A phenylalanine in a loop, just ahead of a strand, marked this site on the F-box only protein 39-like protein from Camelus. The starting design, a 73-residue minibinder, laid its third strand alongside that target strand and rested its helix on the neighboring surface. All structures and binding outcomes here came from computer prediction, and none was measured.

Target sequence: MEQSSQSQHLCPHLSSPLALFQKLTFEFNNNHESLDEELHLLILSCRKLFYFKIWAFLDVKFVERILKSQEEGQCALRTLKVRIYTNRCETNEEDRTLREIYRKYRKLIDSELNYFVIAYPMM

Starting binder: NKKKKTVIEEIELKLGGGTRIFIKIKYQKKKKDDKDDDDDDKPELQELTVRVDNPKASSKVILKVIMDFLKNL

Structure prediction before any mutation:
């Protein structure tokens, strides 16, 4: 039997199936565990990605990481929709931080993105 | 028009503890009933939807299971 697993031919430096995805939608209750870095790397691995939508527990800086990556040419999203579950005691702080992120990247967002980012209190 | 065919693949991964991962892959293919050259007939649109139900394992383990599944498509 051949060892035709082809896992080495599907390694990240080769054209993996992930590189073919153009739209990603995630809904994931990842309560108490950060996935921010893993999800950011996933987005960057999808080289044809233009649509990303997620509803999960995330740090608001996750949004800034994506916007910075796009400003640096690492991705080319046309739609970014993020719904962040937060601790309800911190919703106002999260909203303020998101407004500051929007202001910092306003040119990028207004010129390139269908942008919808909101923090939800956890109920 | 009739140039494209939508394919939807739905997969359920079952983990211990009742955790279930629902993966939906949607893409479009051109019809291949002609002898025309199809080396430019790569899928035009691939959409991935993932929903995790009843997560009883570490979220990083669950995400790794998802990623390993997707790499083997």
């Amino acid at each position: 039997m051949e060892q035709s697993s082809q896992s080495q031919h599907l390694c990240p430096h080769l054209s993996s199936p992930l590189a073919l995805f153009q739209k990603l939608t995630f809904e994931f209750n990842n309560n108490h565990e950060s996935l921010d870095e893993e999800l950011h790397l996933l987005i960057l691995s999808c080289r044809k990605l233009f649509y990303f939508k997620i509803w999960a527990f995330l740090d608001v800086k996750f949004v800034e990481r994506i916007l910075k990556s796009q400003e640096e040419g690492q991705c080319a999203l046309r739609t970014l929709k993020v719904r962040i579950y937060t601790n309800r005691c911190e919703t106002n702080e999260e909203d303020r931080t998101l407004r500051e992120i929007y202001r910092k990247y306003r040119k990028l967002i207004d010129s390139e993105l269908n942008y919808f980012v909101i923090a939800y209190p956890m109920m | 028009n009739k140039k494209k065919k939508t394919v939807i693949e739905e997969i359920e991964l079952k983990l211990g503890g009742g955790t279930r991962i629902f993966i939906k892959i949607k893409y479009q293919k051109k019809k291949k009933d002609d002898k025309d050259d199809d080396d430019d007939d790569k899928p035009e649109l691939q959409e991935l939807t993932v929903r995790v139900d009843n997560p009883k394992a570490s979220s990083k383990v669950i995400l790794k299971v998802i990623m390993d599944f997707l790499k083997n498509l």

The phenylalanine was the target's F21. Binder residues 46 to 52 made backbone hydrogen bonds along the target from Q22 to E27, while the binder helix ran from the target's E33 and E38 toward L18 and P17. Each design was compared with the baseline, the best binder up to that point. Substitutions always refer to the binder.

## Design 1: L48Y and S58T

The binder's strand residue L48 lay against the target's F21 and L24, and its loop residue S58 hydrogen-bonded to the target's E33. In a word, predicted binding with L48Y and S58T was worse, and by a wide margin. Y48 kept the leucine's contacts, but T58 only grazed E33, and the binder's V52 lost its backbone bond to the target's E27. The bulkier tyrosine may have disturbed the strand pairing, although S58T could share the blame.

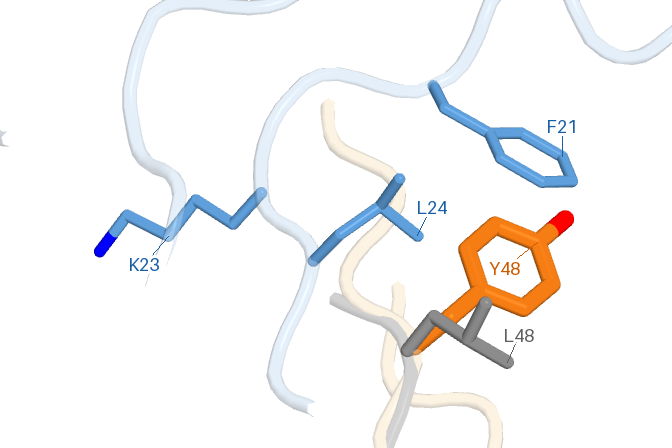
L48Y beside the target's F21, K23 and L24, with the old binder laid onto the new pose, the old side chain gray, the new one orange and target residues blue. Throughout, dashed lines are the polar contacts of just the one model drawn; only those that persist from model to model count as bonds in the text.

## Design 2: E47F and L70F

On the binder strand, E47 rested against the target's K23, and on the helix, L70 met the target's L18. Between E47F with L70F and the baseline, the predicted advantage went heavily to the baseline. The model could not place this binder reliably, so no new contacts could be read. Removing an acid from beside a lysine was one possible cost.

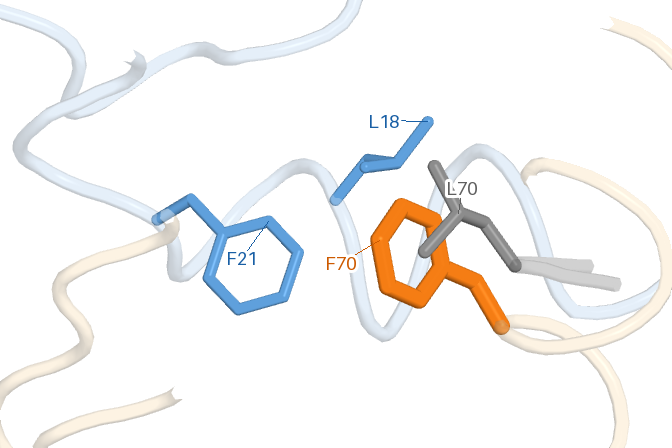
L70F with the target's L18 and F21.

## Design 3: E44L and L48E

E44L changed a binder strand residue that only brushed the target's Q22, and L48E changed the leucine against the target's F21 and L24. The model suggested that the pair left affinity far lower than before. No dependable binding arrangement emerged. A charge between hydrophobic side chains is costly to bury, which made L48E the likelier cause.

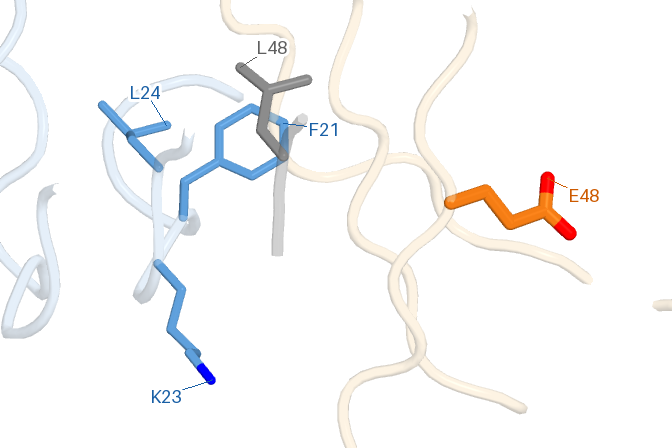
L48E near the target's F21, K23 and L24, with the variant laid onto the baseline's pose.

## Design 4: E47Y and K60G

The binder's E47 lay beside the target's K23, while its helix residue K60 contacted the target's E33 and formed a salt bridge with E38. Given E47Y and K60G, predicted binding dropped steeply. The complex was too uncertain to interpret. Glycine offers no side chain and tends to weaken helices, but the loss of E47 may also have mattered.

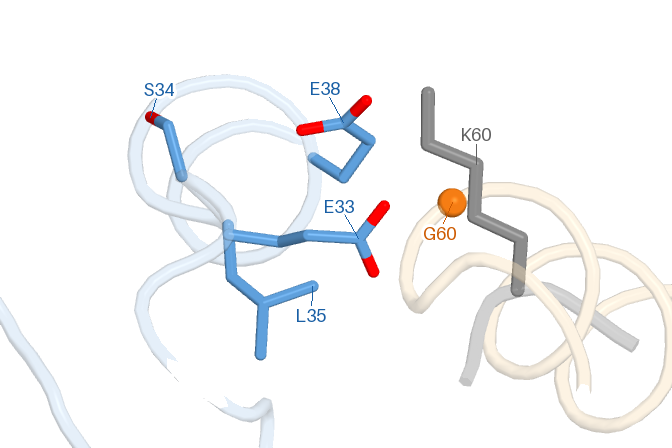
K60G with the target's E33, S34, L35 and E38.

## Design 5: E47Q and K60E

E47Q and K60E changed the same binder positions, which faced the target's K23 and its acidic E33 and E38, respectively. Summed up briefly, the prediction for binding was much worse. Q47 still touched K23, but E60 now put a negative charge close to E38. Trading attraction for repulsion probably contributed.

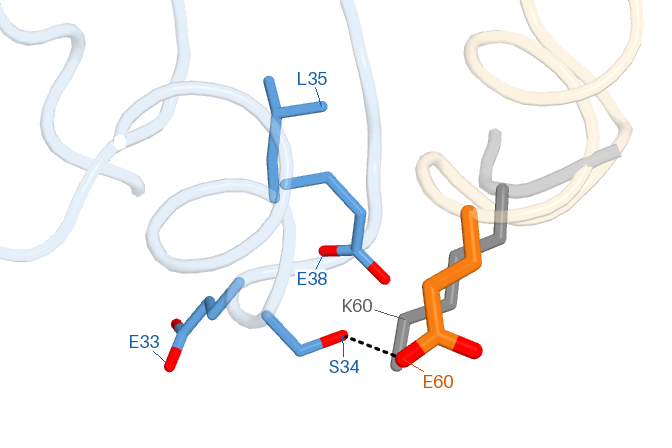
K60E with the target's E33, S34, L35 and E38.

## Design 6: V50Y and K71R

The binder's V50 made backbone bonds to the target's T25 and E27, with its side chain against F26. Its helix residue K71 scarcely reached the target's P17 and L18. Set against the baseline, V50Y with K71R was at a large disadvantage in predicted binding. The model found no convincing placement. K71R was a mild change at the periphery, so crowding by tyrosine within the strand pairing seemed the better explanation.

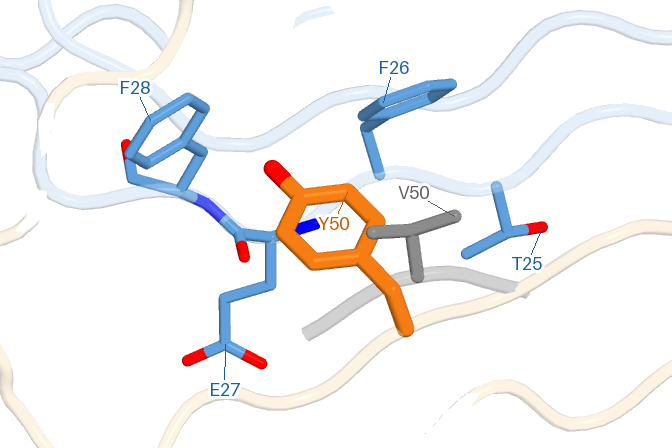
V50Y near the target's T25, F26, E27 and F28, with the variant laid onto the baseline's pose.

## Design 7: S59D and K60A

At the start of the binder helix, S59 nestled among the target's F28, N30, E33 and L35, next to K60 and its salt bridge to the target's E38. According to the model, S59D and K60A left affinity well below the baseline's. D59 retained only L35, which A60 hardly reached, and the binder's L73 lost the target's P17. Adding an acid and removing a base probably suited this acidic patch poorly.

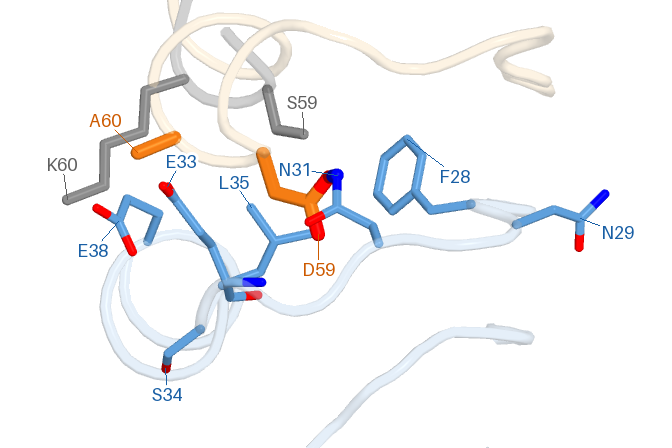
S59D and K60A with the target's F28, N29, N31, E33, S34, L35 and E38.

## Design 8: L63Q and L73I

The binder's L63, in the helix, leaned on the target's E38, and its terminal L73 touched the target's P17. With L63Q and L73I, computed binding fell sharply. Q63 merely skimmed L35 and E38, I73 held no lasting contact, and the binder's K60 lost its salt bridge. Polar glutamine may have seated the helix less well, though the substitutions could not be separated.

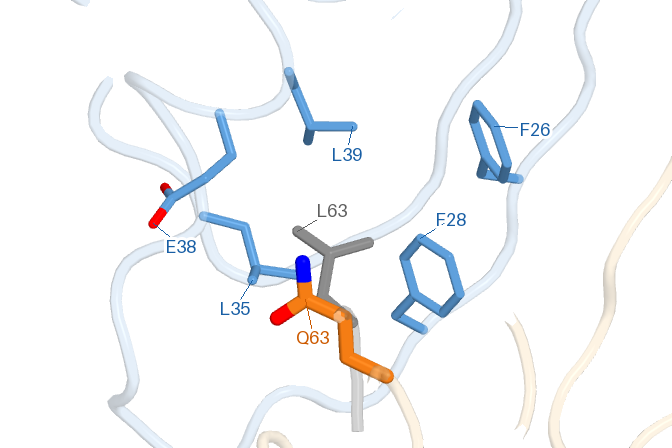
L63Q with the target's F26, F28, L35, E38 and L39.

## Design 9: E47A and L63I

E47A shortened the binder side chain beside the target's K23, and L63I reshaped the one against the target's E38. The one-word verdict on predicted binding was worse. A47 still touched K23 but had no charge to complement it, and I63 met L35 instead of E38. Either the missing acid or isoleucine's different branching could have been responsible.

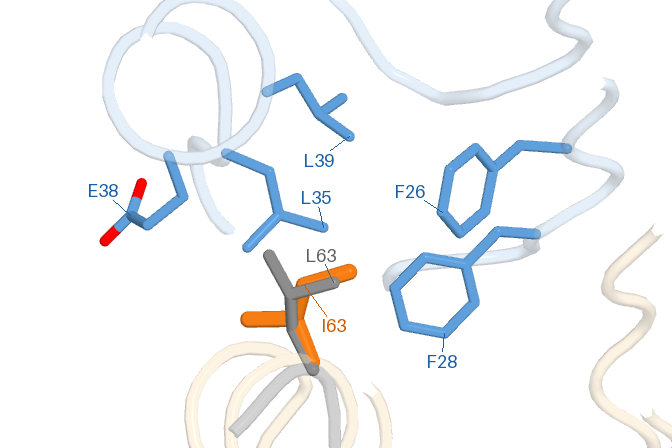
L63I with the target's F26, F28, L35, E38 and L39.

## Design 10: L48V and L70F

The binder's L48 contacted the target's F21 and L24, and its L70 contacted L18. In the comparison of L48V plus L70F with the baseline, the predicted advantage went to the variant, which became the new baseline. V48 preserved the leucine's contacts, and F70 reached F21 as well as L18. The binder's L73 also met F21, and its L45 and Q46 gained backbone hydrogen bonds to the target's Q22, although K60 lost one to E33.

A compact, strand-favoring valine and a larger ring may together have fitted better around F21. Since L70F also appeared in design 2, its value evidently depended on the accompanying substitution.

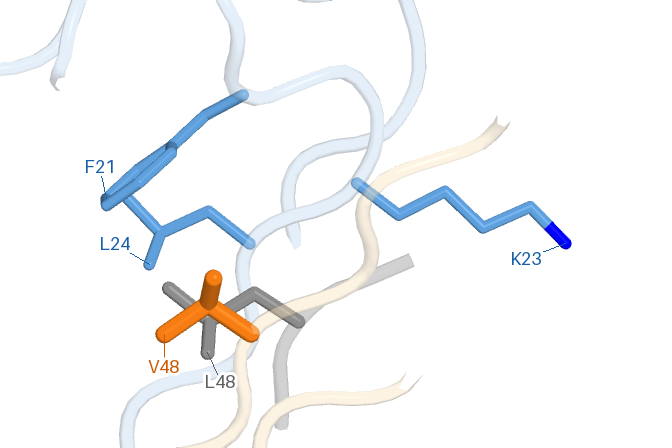
L48V with the target's F21, K23 and L24.

## Design 11: E47A and F70M

E47A again removed the binder's acid beside the target's K23, while F70M replaced the ring against the target's L18 and F21. The model put affinity lower than before. A47 still touched K23, and M70 kept both partners and added L24. However, the binder's Q46 lost a hydrogen bond to Q22, R51 lost E27, and L73 lost P17. As E47A was shared with design 9, the missing acid was a reasonable suspect.

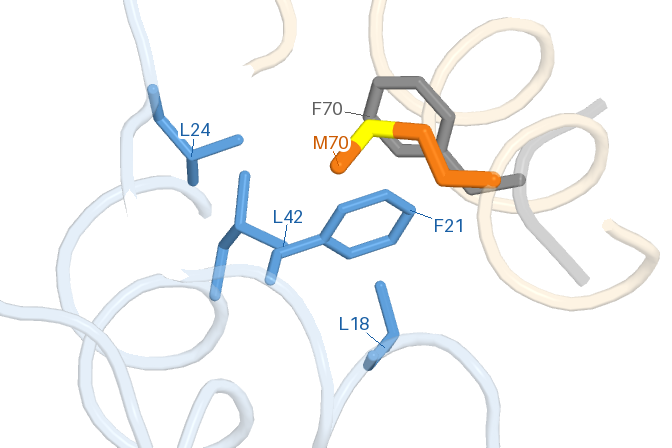
F70M with the target's L18, F21, L24 and L42.

## Design 12: Q46Y and L63W

In the baseline, the binder's strand residue Q46 lay against the target's L20 and F21, and its L63 touched F26, E38 and L39. Given Q46Y and L63W, predicted binding rose, and both were carried into the new baseline. Y46 kept the glutamine's contacts and backbone bonds. W63 extended to the target's L35 and L42, while the binder's S59 gave up F28 and a hydrogen bond to E33. Tryptophan probably covered this hydrophobic patch more fully, but tyrosine against L20 and F21 may have helped too.

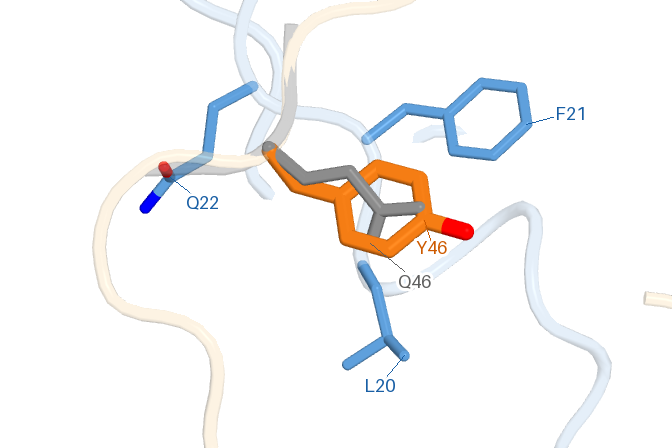
Q46Y with the target's L20, F21 and Q22.

## Design 13: K32E and E44P

The binder's loop residue K32 had no persistent target contact, and its E44 only brushed the target's Q22. In a word, the predicted effect of K32E and E44P was neutral, and the baseline stayed. E32 remained out of contact and P44 grazed the target's L20. The binder's L45 and Y46 lost hydrogen bonds to Q22, but L45 gained contact with the target's L20, Q22 and K48, which may have compensated.

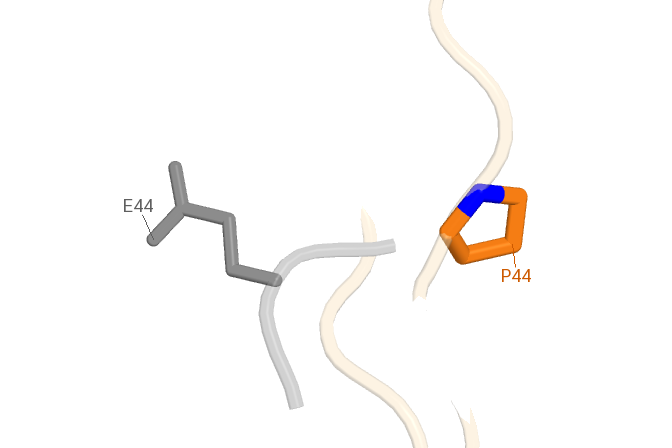
E44P, with the old binder laid onto the new pose and no target residue close enough to draw.

## Design 14: V48M and S59N

The binder's V48 sat against the target's F21 and L24, and its S59 against E33 and L35. Comparing V48M plus S59N with the baseline, the predicted advantage lay with the baseline. M48 additionally reached F26 and N59 hydrogen-bonded to E33, yet the binder's L45 and Y46 lost bonds to Q22, and its I62 lost F28. The longer side chains may have made their contacts at the expense of the overall fit.

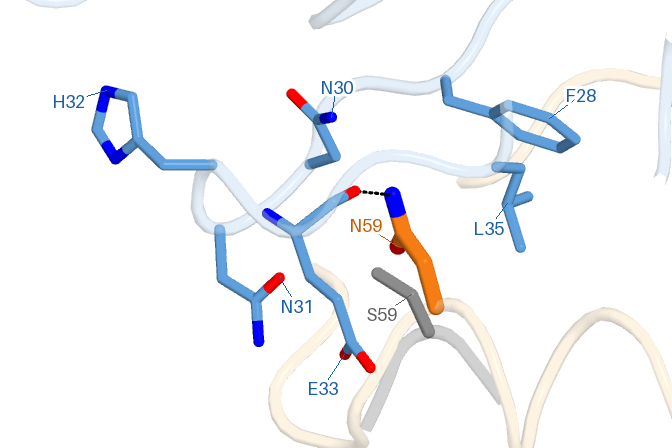
S59N with the target's F28, N30, N31, H32, E33 and L35.

## Design 15: L45M and P55E

Both binder residues bonded through the backbone, L45 from the strand to the target's Q22 and P55 from a loop to H32. The model suggested that L45M and P55E left affinity about where it was, and neither was kept. M45 preserved its bond. E55 moved to F28 and N30, hydrogen-bonding to the backbone of the target's N29 and N30, and the binder's I66 replaced I62 against F28. This looked like an even exchange of contacts.

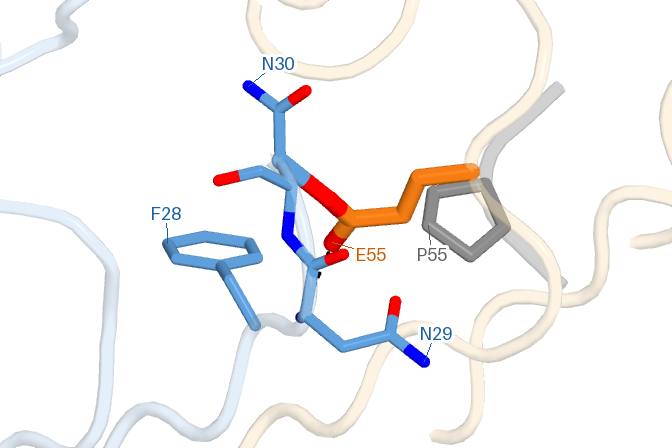
P55E with the target's F28, N29 and N30.

## Design 16: K60F and F70L

The binder's K60 touched the target's E33 and paired with E38, while its F70 contacted L18 and F21. With K60F and F70L, computed binding stayed roughly level, so the baseline stood. F60 lay against L35 and E38, and L70 kept only F21. The binder's M67 and K71 picked up L18, and its E47 formed a salt bridge with K23. These gains may have offset the losses, and neither K60 nor F70 appeared indispensable here.

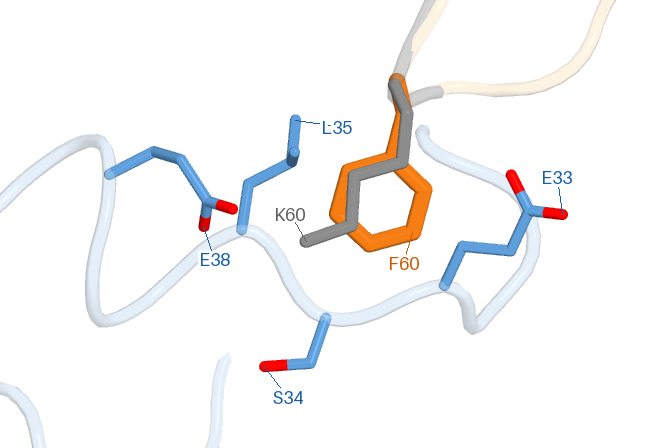
K60F with the target's E33, S34, L35 and E38.

## Design 17: R51L and I62L

The binder's strand residue R51 rested on the target's E27, and its helix residue I62 on F28. The short verdict on predicted binding with R51L and I62L was neutral, and neither was adopted. Both leucines kept the same partners, which suggested that the arginine's charge contributed little.

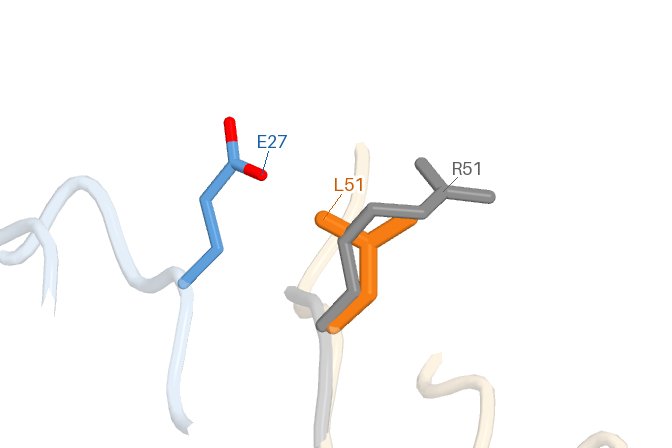
R51L with the target's E27.

## The final binder and what the target favored

Design 12 was the best overall, carrying Q46Y, L48V, L63W and L70F. It was predicted to bind far better than the starting design, with a confidently modelled interface.

Final binder: NKKKKTVIEEIELKLGGGTRIFIKIKYQKKKKDDKDDDDDDKPELYEVTVRVDNPKASSKVIWKVIMDFFKNL

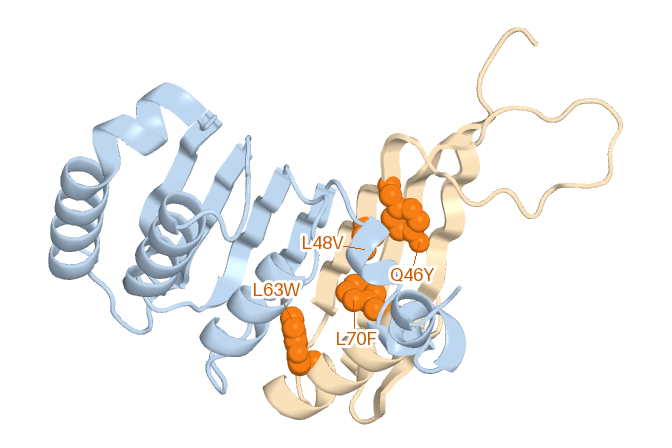
The whole final complex, with the target pale blue, the binder pale orange and the side chains that differ from the start as orange spheres.

The predictions favored a binder strand paired with the target from Q22 to E27, with compact hydrophobic side chains at binder positions 48 and 50, facing the target's F21, L24 and F26. Designs with tyrosine, glutamate or methionine at 48, or tyrosine at 50, lost ground. So did every design that replaced the binder's E47, which argued for an acid beside the target's K23.

On the helix, the predictions favored tryptophan at 63, against the target's F26, L35, L39 and L42, while designs with glutamine or isoleucine there fared poorly. The best binder also flanked the target's F21 with aromatic residues at 46 and 70, though leucine at 70 was tolerated alongside K60F. Near the target's E33 and E38, the favored choices were a small serine at 59 and lysine or phenylalanine at 60. Acids at either position, asparagine at 59, and glycine or alanine at 60 appeared only in designs predicted to bind less well.

Binder positions 32, 44, 45, 51, 55 and 62 accepted changes with little predicted effect. Because substitutions always came in pairs, each single-position preference remained an inference.